The starting design was a 117-residue nanobody, modelled against a putative intracellular protease/amidase from Pseudonocardiaceae, or possibly one domain of it.

Target sequence: MTNVLLVLTSAASLGGRPTGVWLEEFTVPLHAFHAAGFTVDVASVLGGTPPIDPASGSGGPTDTLALAEVDPKAYDAVFLVGGHGAMADFPDNPDLTQVLRNTPVVAAVCHGSAGLLNVPELVSGKVVTVFSDSEETAAGADAIIPFSLARKMVELGANVEAGDPFTSSVRQDGKLFTGQNPQSSGALADLVVRELR

Starting nanobody: DVQLVESGGGVVQPGGSLRLSCVASGYTVKYGWIGWYRQAPGKEREKVAHIDAKGSTEYADSAKGRFTISRDESKNTVYLQMNSLRPEDTAAYYCRAASAGDYRGYWGQGTLVTVSS

The two are predicted to dock like this:
Amino acid sequence: MTNVLLVLTSAASLGGRPTGVWLEEFTVPLHAFHAAGFTVDVASVLGGTPPIDPASGSGGPTDTLALAEVDPKAYDAVFLVGGHGAMADFPDNPDLTQVLRNTPVVAAVCHGSAGLLNVPELVSGKVVTVFSDSEETAAGADAIIPFSLARKMVELGANVEAGDPFTSSVRQDGKLFTGQNPQSSGALADLVVRELR
Amino acid sequence: DVQLVESGGGVVQPGGSLRLSCVASGYTVKYGWIGWYRQAPGKEREKVAHIDAKGSTEYADSAKGRFTISRDESKNTVYLQMNSLRPEDTAAYYCRAASAGDYRGYWGQGTLVTVSS
Repeated sequence: MTNVLLVLTSAASLGGRPTGVWLEEFTVPLHAFHAAGFTVDVASVLGGTPPIDPASGSGGPTDTLALAEVDPKAYDAVFLVGGHGAMADFPDNPDLTQVLRNTPVVAAVCHGSAGLLNVPELVSGKVVTVFSDSEETAAGADAIIPFSLARKMVELGANVEAGDPFTSSVRQDGKLFTGQNPQSSGALADLVVRELR
Repeated sequence: DVQLVESGGGVVQPGGSLRLSCVASGYTVKYGWIGWYRQAPGKEREKVAHIDAKGSTEYADSAKGRFTISRDESKNTVYLQMNSLRPEDTAAYYCRAASAGDYRGYWGQGTLVTVSS
């Protein structure tokens, strides 16, 4: 039985701006993995009910595992869900690092790619896509983000590619799967499903 | 409601010029990312140029040196000045705005450009 971990931010604000999980980046992959017959566990950094970015909708999961409680070796794939909150609590995260290093298939969408900063060797020399600087500017986020994801990935040795803002854009390089934005959630999940068949 | 209305298309001879306009409502072009795209018969839609919120511009190789994207913030309008037109520039031209508030792209309905003798 294929077992997938979805990882969600627990951060409700970034630079004073309300944020949280970008709902589509959770619900679309969850549906795709369930439709494929996979078992899906949902974790957030702190567990419990993660915050949802108010611009993305309402709802979301109400009872998530704390990332510290997850068995880091239990999954065939890990999928890092975005929302600006991920920039606050995915970097420098030892629990997330353990999952990333022990999971053979790694996927990240949007700001979920901030979690990849924990494992520079995972991205060095790889073709990736992340929430772009153009999208940060279009979202009005330039003043609140602590760093550019695209620039950080380049500093780690990744080859960053970007499509136009809010257009589906995904990359696969070996066992690393990345999606640029919320519109990429479905295409990214489909690539992961194909890999895990 | 974000709406984009293109105008300025028409029939022009090779070597001629046209200026396309994209008038926005429900969207402030000053703070946005706006691109011009085109779709020739039987081909996929392709980006021709864009301008971002900081005023930086980018052009497809096929457009460099011939086309200029600009905006007039007082009229909430983005322009595509097309010079030295060629038959291969014949296409429907669309503007697209990337919205800051809802993380979505919005399209106009297009304006037709035909370059022929």

Numbering runs sequentially along each chain and follows no antibody scheme. Every structure and outcome here came from a computer model, with no assay behind it.

The nanobody gathered much of its interface around the target loop from Asp164 to Thr167. Its Trp33, Tyr37 and Lys47 met Asp164, while Arg96 and Ala98 lay along the rest of that loop. From CDR3, Tyr103 reached a largely aromatic patch formed by the target's Trp22, Phe131, Phe166 and Pro182. In CDR2, Lys54 made a salt bridge to the target's Asp142.

The first variant, Y103M, outperformed the starting design in silico and became the current lead. Methionine kept the packing against that aromatic patch and the backbone hydrogen bond to the target's Gln183, but gave up tyrosine's contact with Ala139 and hydrogen bond to His84. A flexible chain may fit among these rings more comfortably than another rigid ring.

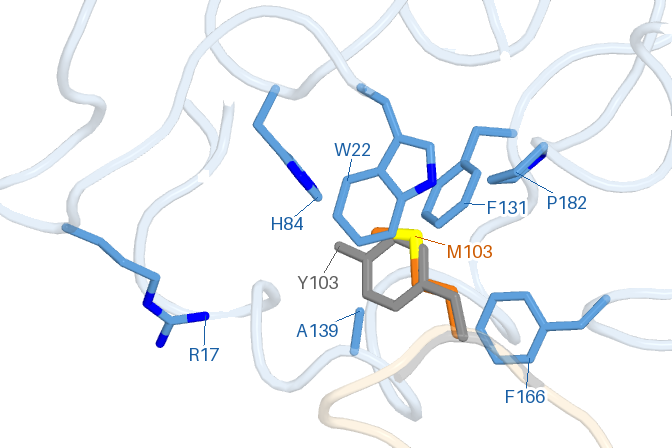
Y103M, with the old side chain in gray, the new one in orange and target residues including Trp22, His84, Phe131 and Phe166 in blue. In every panel, a dashed line is a polar contact in that particular model; the description keeps to bonds found in a majority of the models.

Next came Y31N in CDR1 with K54D in CDR2, a pair that outperformed the current lead and was carried forward. Lys54 had by then only grazed the target's Thr137, and neither new side chain made a lasting contact. Nearby, however, the binder's Asp52 gained a hydrogen bond to the target's Ser134. The benefit may have been indirect, and neither swap can claim it alone.

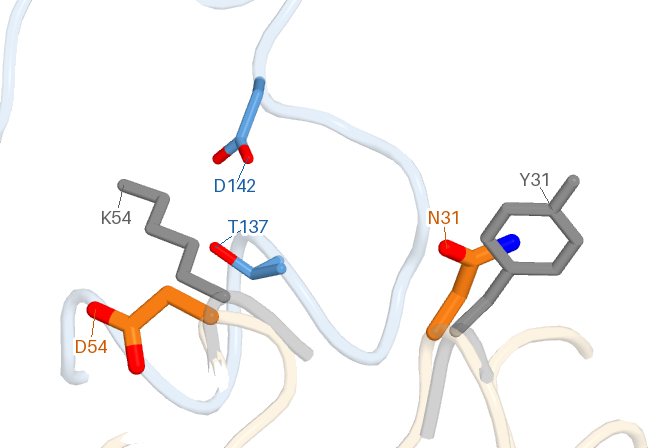
K54D and Y31N, with the target's Thr137 and Asp142.

Combining D54K with S99T in CDR3 underperformed badly in silico. The restored lysine only brushed the target's Thr137 and Asp142, and threonine skimmed Ala138 and Phe166 as serine had. The binder's Asp52 lost its bond to Ser134, which suggests that residue 54 influences its neighbor, although the threonine may share the blame.

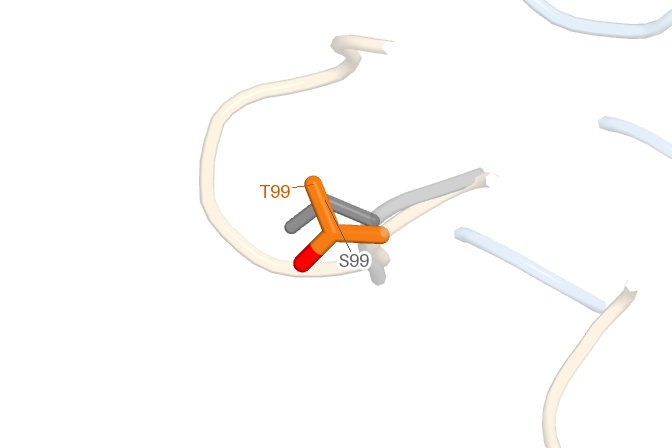
S99T, with no target residue close enough to be drawn.

W33Y, in CDR1, underperformed the current lead. Tryptophan had rested against the target's Asp164 and Pro165, whereas tyrosine kept the proline contact and hydrogen-bonded to the aspartate. The broad face of the larger ring was apparently worth more here than an added polar bond.

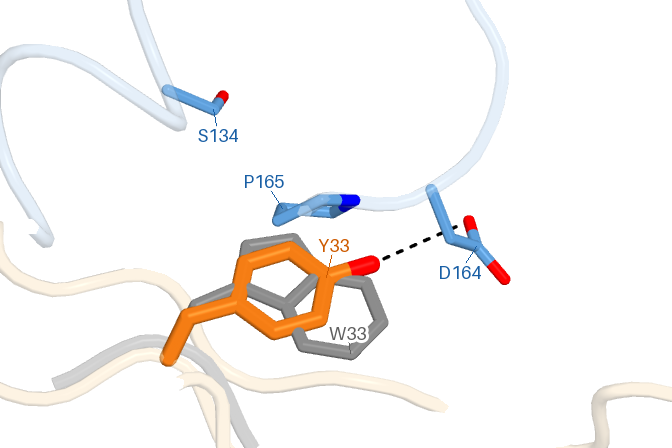
W33Y beside the target's Ser134, Asp164 and Pro165.

The triple swap W33N, A98F and G101F underperformed by a wide margin. The model could not place this variant reliably, so only the old contacts offer clues. It removed the tryptophan covering the target's Asp164 and Pro165, put a large ring where alanine fitted against Pro165 and Phe166, and replaced a glycine near Ala55. Lost packing and crowding are both plausible causes.

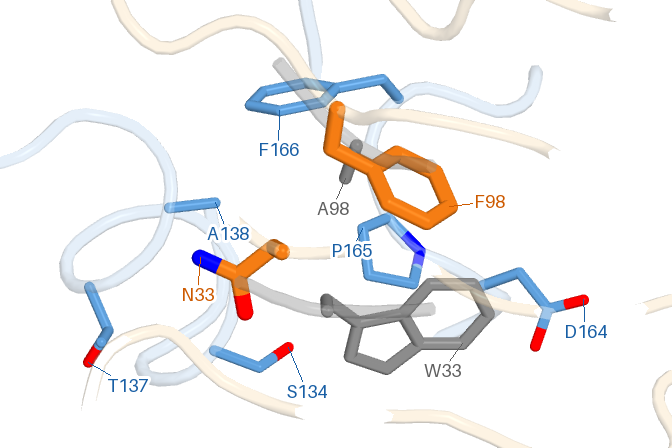
A98F and W33N, with target residues including Asp164, Pro165 and Phe166.

With D52E and A53E together in CDR2, the nanobody underperformed in silico. Glu53 lay against the target's Thr137, which alanine had scarcely reached, but Glu52 did not keep the hydrogen bond to Ser134. Glutamate's extra methylene may have carried the carboxylate past its partner.

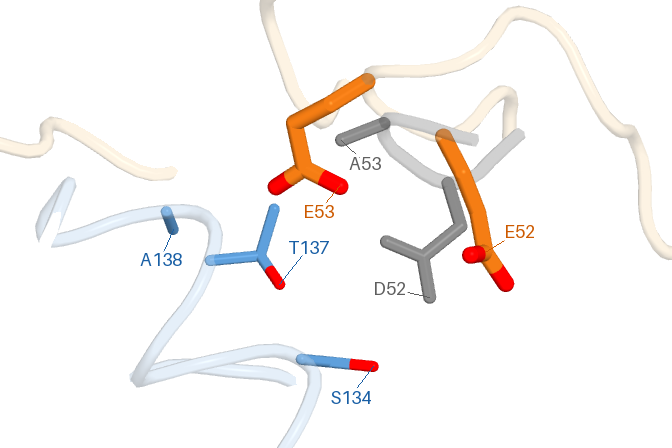
A53E and D52E near the target's Ser134, Thr137 and Ala138.

D52Y on its own underperformed severely. The aspartate that bonded to the target's Ser134 was gone, and no trustworthy binding pose emerged. Together with the glutamate variant, this suggests that the site suits a short hydrogen-bond acceptor.

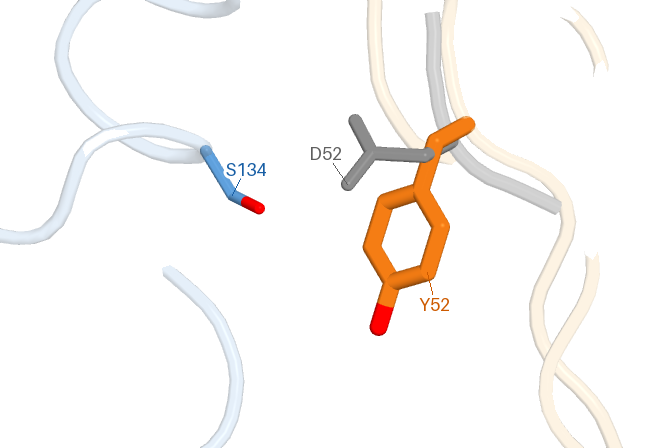
D52Y near the target's Ser134, with the variant laid onto the earlier design's pose.

Two CDR3 swaps, S99D and D102Y, outperformed the current lead in silico, and both were kept. Asp99 remained peripheral, just brushing the target's Phe166. Tyr102 settled against the target's Ala55, where the aspartate had only skirted Trp22. That added packing is a possible explanation, but the pairing did not isolate it.

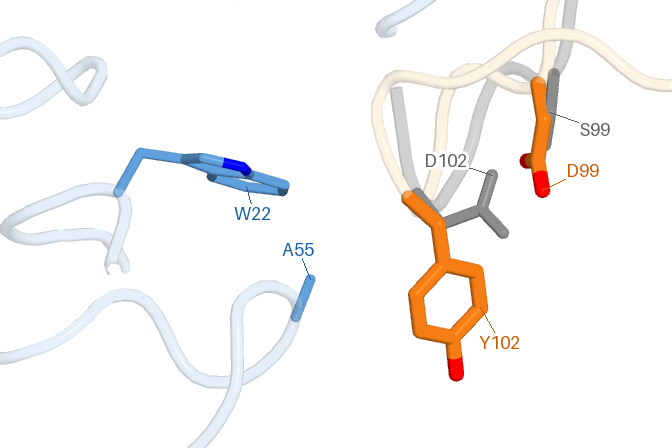
D102Y and S99D, with the target's Trp22 and Ala55.

R96E with G105H, also in CDR3, underperformed heavily and left the model without a reliable pose. Arg96 had hydrogen-bonded to the target's Thr167 and to the backbone of Pro165 and Phe166. Glutamate cannot donate such bonds, and it would bring negative charge near the target's Asp164. Histidine also added bulk where glycine had grazed Phe166, so either swap could have hurt.

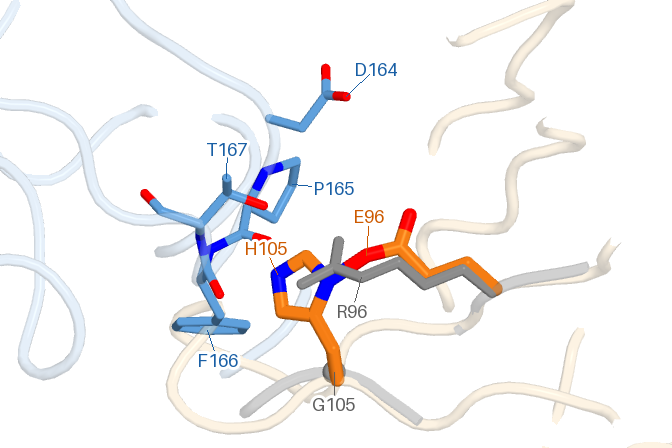
R96E and G105H by the target's Asp164 to Thr167, with the variant laid onto the earlier design's pose.

Y102T came out about level with the current lead, so tyrosine stayed. Threonine gave up the packing on the target's Ala55 and made only glancing contact with Trp22. That packing therefore seemed dispensable, which weakens it as an explanation for the earlier gain.

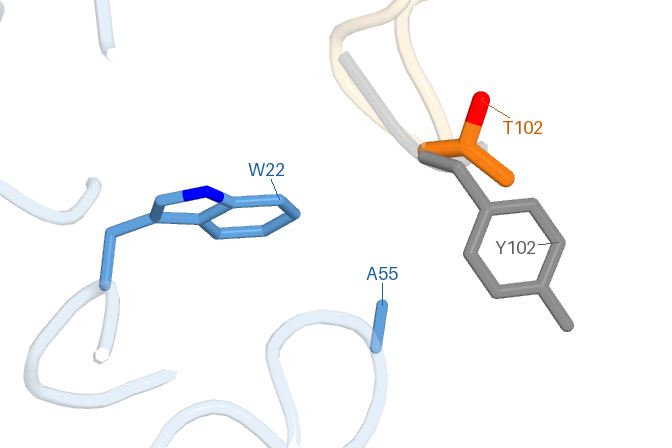
Y102T beside the target's Trp22 and Ala55.

A variant carrying A100F and G105I underperformed sharply in silico. The binder's Ala100 had nestled against the target's Ala138 and Ala139, and its Gly105 lay at the edge of Phe166. With both enlarged, the model found no convincing placement. CDR3 may have lacked room at either position, or lost a shape that depended on glycine.

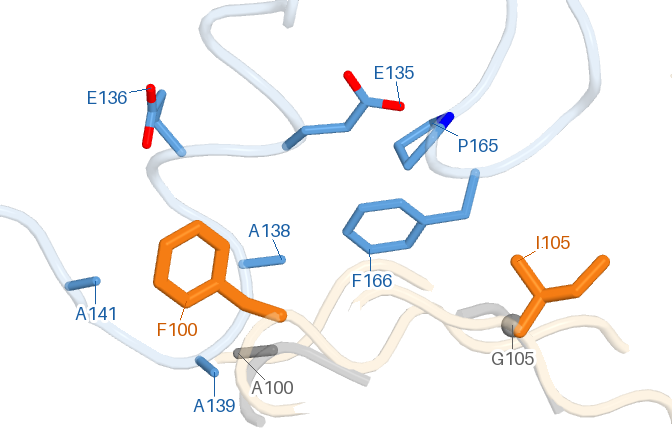
A100F and G105I, with target residues including Ala138, Ala139 and Phe166.

The single swap R104S also underperformed by a large margin. Arginine and serine both made only faint contact with the target's Phe166 and Gln183, so the contacts do not explain the drop. The arginine might support the shape of CDR3 or contribute through its charge.

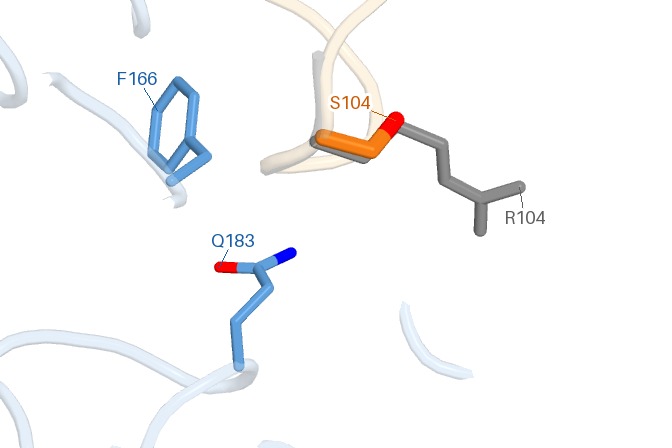
R104S near the target's Phe166 and Gln183.

Pairing D99A with G105F underperformed drastically, with no dependable pose. Both original residues had only skimmed the target's Phe166. Every replacement of Gly105 had now coincided with an uncertain placement, hinting that the loop needs glycine's small size or backbone freedom, though each came with a second swap.

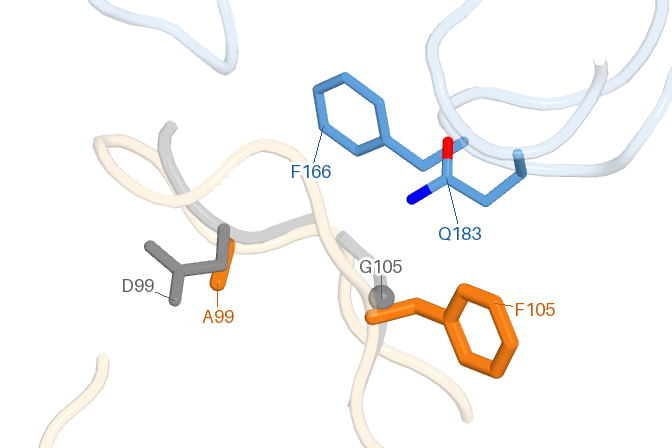
G105F and D99A, with the target's Phe166 and Gln183.

G101R, in CDR3, outperformed the current lead in silico and took its place. Like the glycine before it, arginine stayed at the fringe of the target's Trp22 and Ala55, so no new contact accounted for the gain. A change in loop flexibility or a longer-range charge effect is possible.

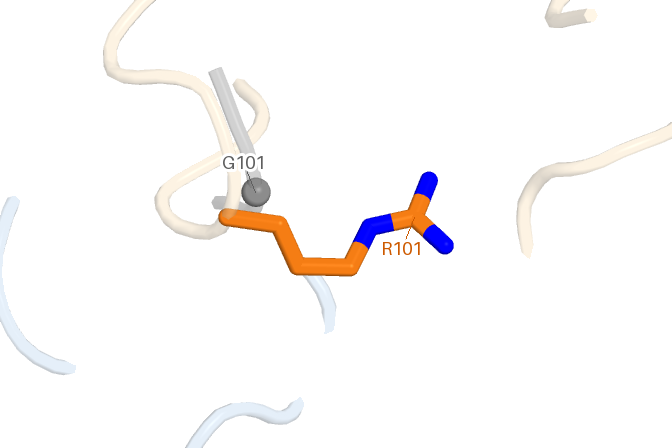
G101R, with no target residue near enough to be drawn.

In CDR1, Y27F underperformed the current lead. Tyrosine had leaned on the target's Ala139, but phenylalanine held no lasting contact, and new packing between the binder's Ala100 and the target's Phe166 did not compensate. The two rings differ only by a hydroxyl, which may have helped position the tyrosine.

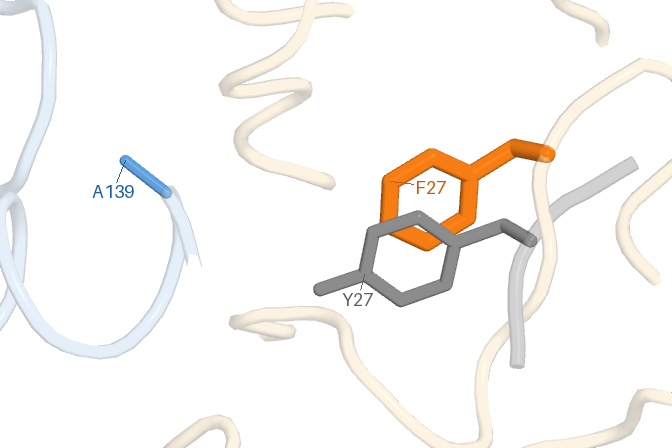
Y27F beside the target's Ala139.

Together, N31D, Y102D and M103K outperformed the current lead in silico and were adopted. Asn31 had come to pack on the target's Gly140 and share a backbone hydrogen bond with it; Asp31 kept both and added a backbone bond to Ala139. Asp102 let go of the target's Ala55 and just grazed Trp22.

Lys103 lost a contact that methionine had made with the target's Cys110, but kept the aromatic patch and the backbone bond to Gln183, and restored a hydrogen bond to His84. Lysine's hydrocarbon stem can pack much like methionine while its tip reaches a polar partner. That is an appealing explanation, though the three swaps were not tested separately.

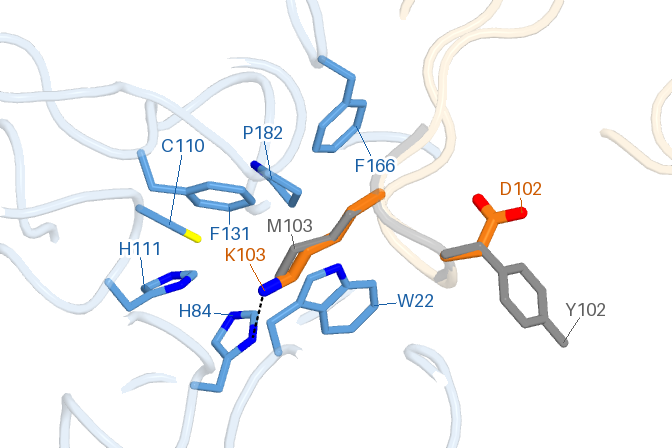
M103K and Y102D, with target residues including Trp22, His84, Phe131, Phe166 and Pro182.

That variant was the best overall. It far outperformed the starting design in silico and had a confidently predicted interface, with a net difference of five swaps: Y31D, K54D, S99D, G101R and Y103K.

Final nanobody: DVQLVESGGGVVQPGGSLRLSCVASGYTVKDGWIGWYRQAPGKEREKVAHIDADGSTEYADSAKGRFTISRDESKNTVYLQMNSLRPEDTAAYYCRAADARDKRGYWGQGTLVTVSS

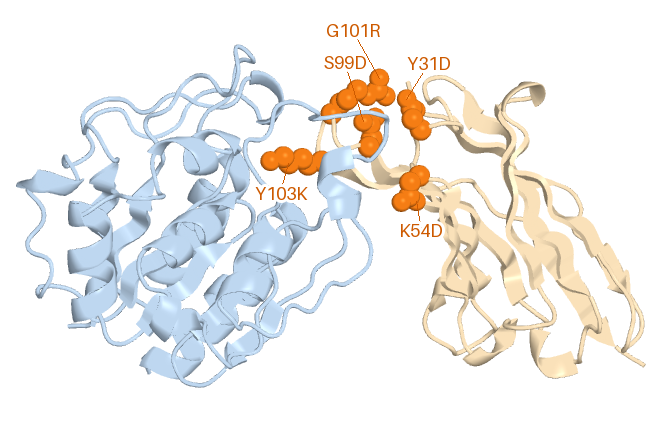
The whole final complex, with the target in pale blue, the binder in pale orange and side chains that differ from the start as orange spheres.

For this target, the predictions favor a binder that surrounds the loop from Asp164 to Thr167. That means a broad tryptophan at binder position 33, Tyr37 and Lys47 as polar partners for the target's Asp164, a hydrogen-bond donor like Arg96, and a compact Ala98. The Tyr37 and Lys47 contacts were present at start and finish, but never tested by a swap. At binder position 103, the target's aromatic patch appears to prefer a long, flexible side chain, perhaps with a polar tip for His84.

Along the target's Ser134 to Gly140, the predictions favor the binder's short Asp52, its Tyr27, and close backbone contact from Asp31 and Ala100. They also favor arginine at 101 and 104, for reasons the contacts leave open, while position 102 looks tolerant. They argue against lengthening Asp52, shrinking Trp33 or dropping the hydroxyl of Tyr27. On the less direct evidence of combined swaps, they also discourage reversing the charge at 96, returning lysine to 54, and adding bulk at 98, 100 or 105.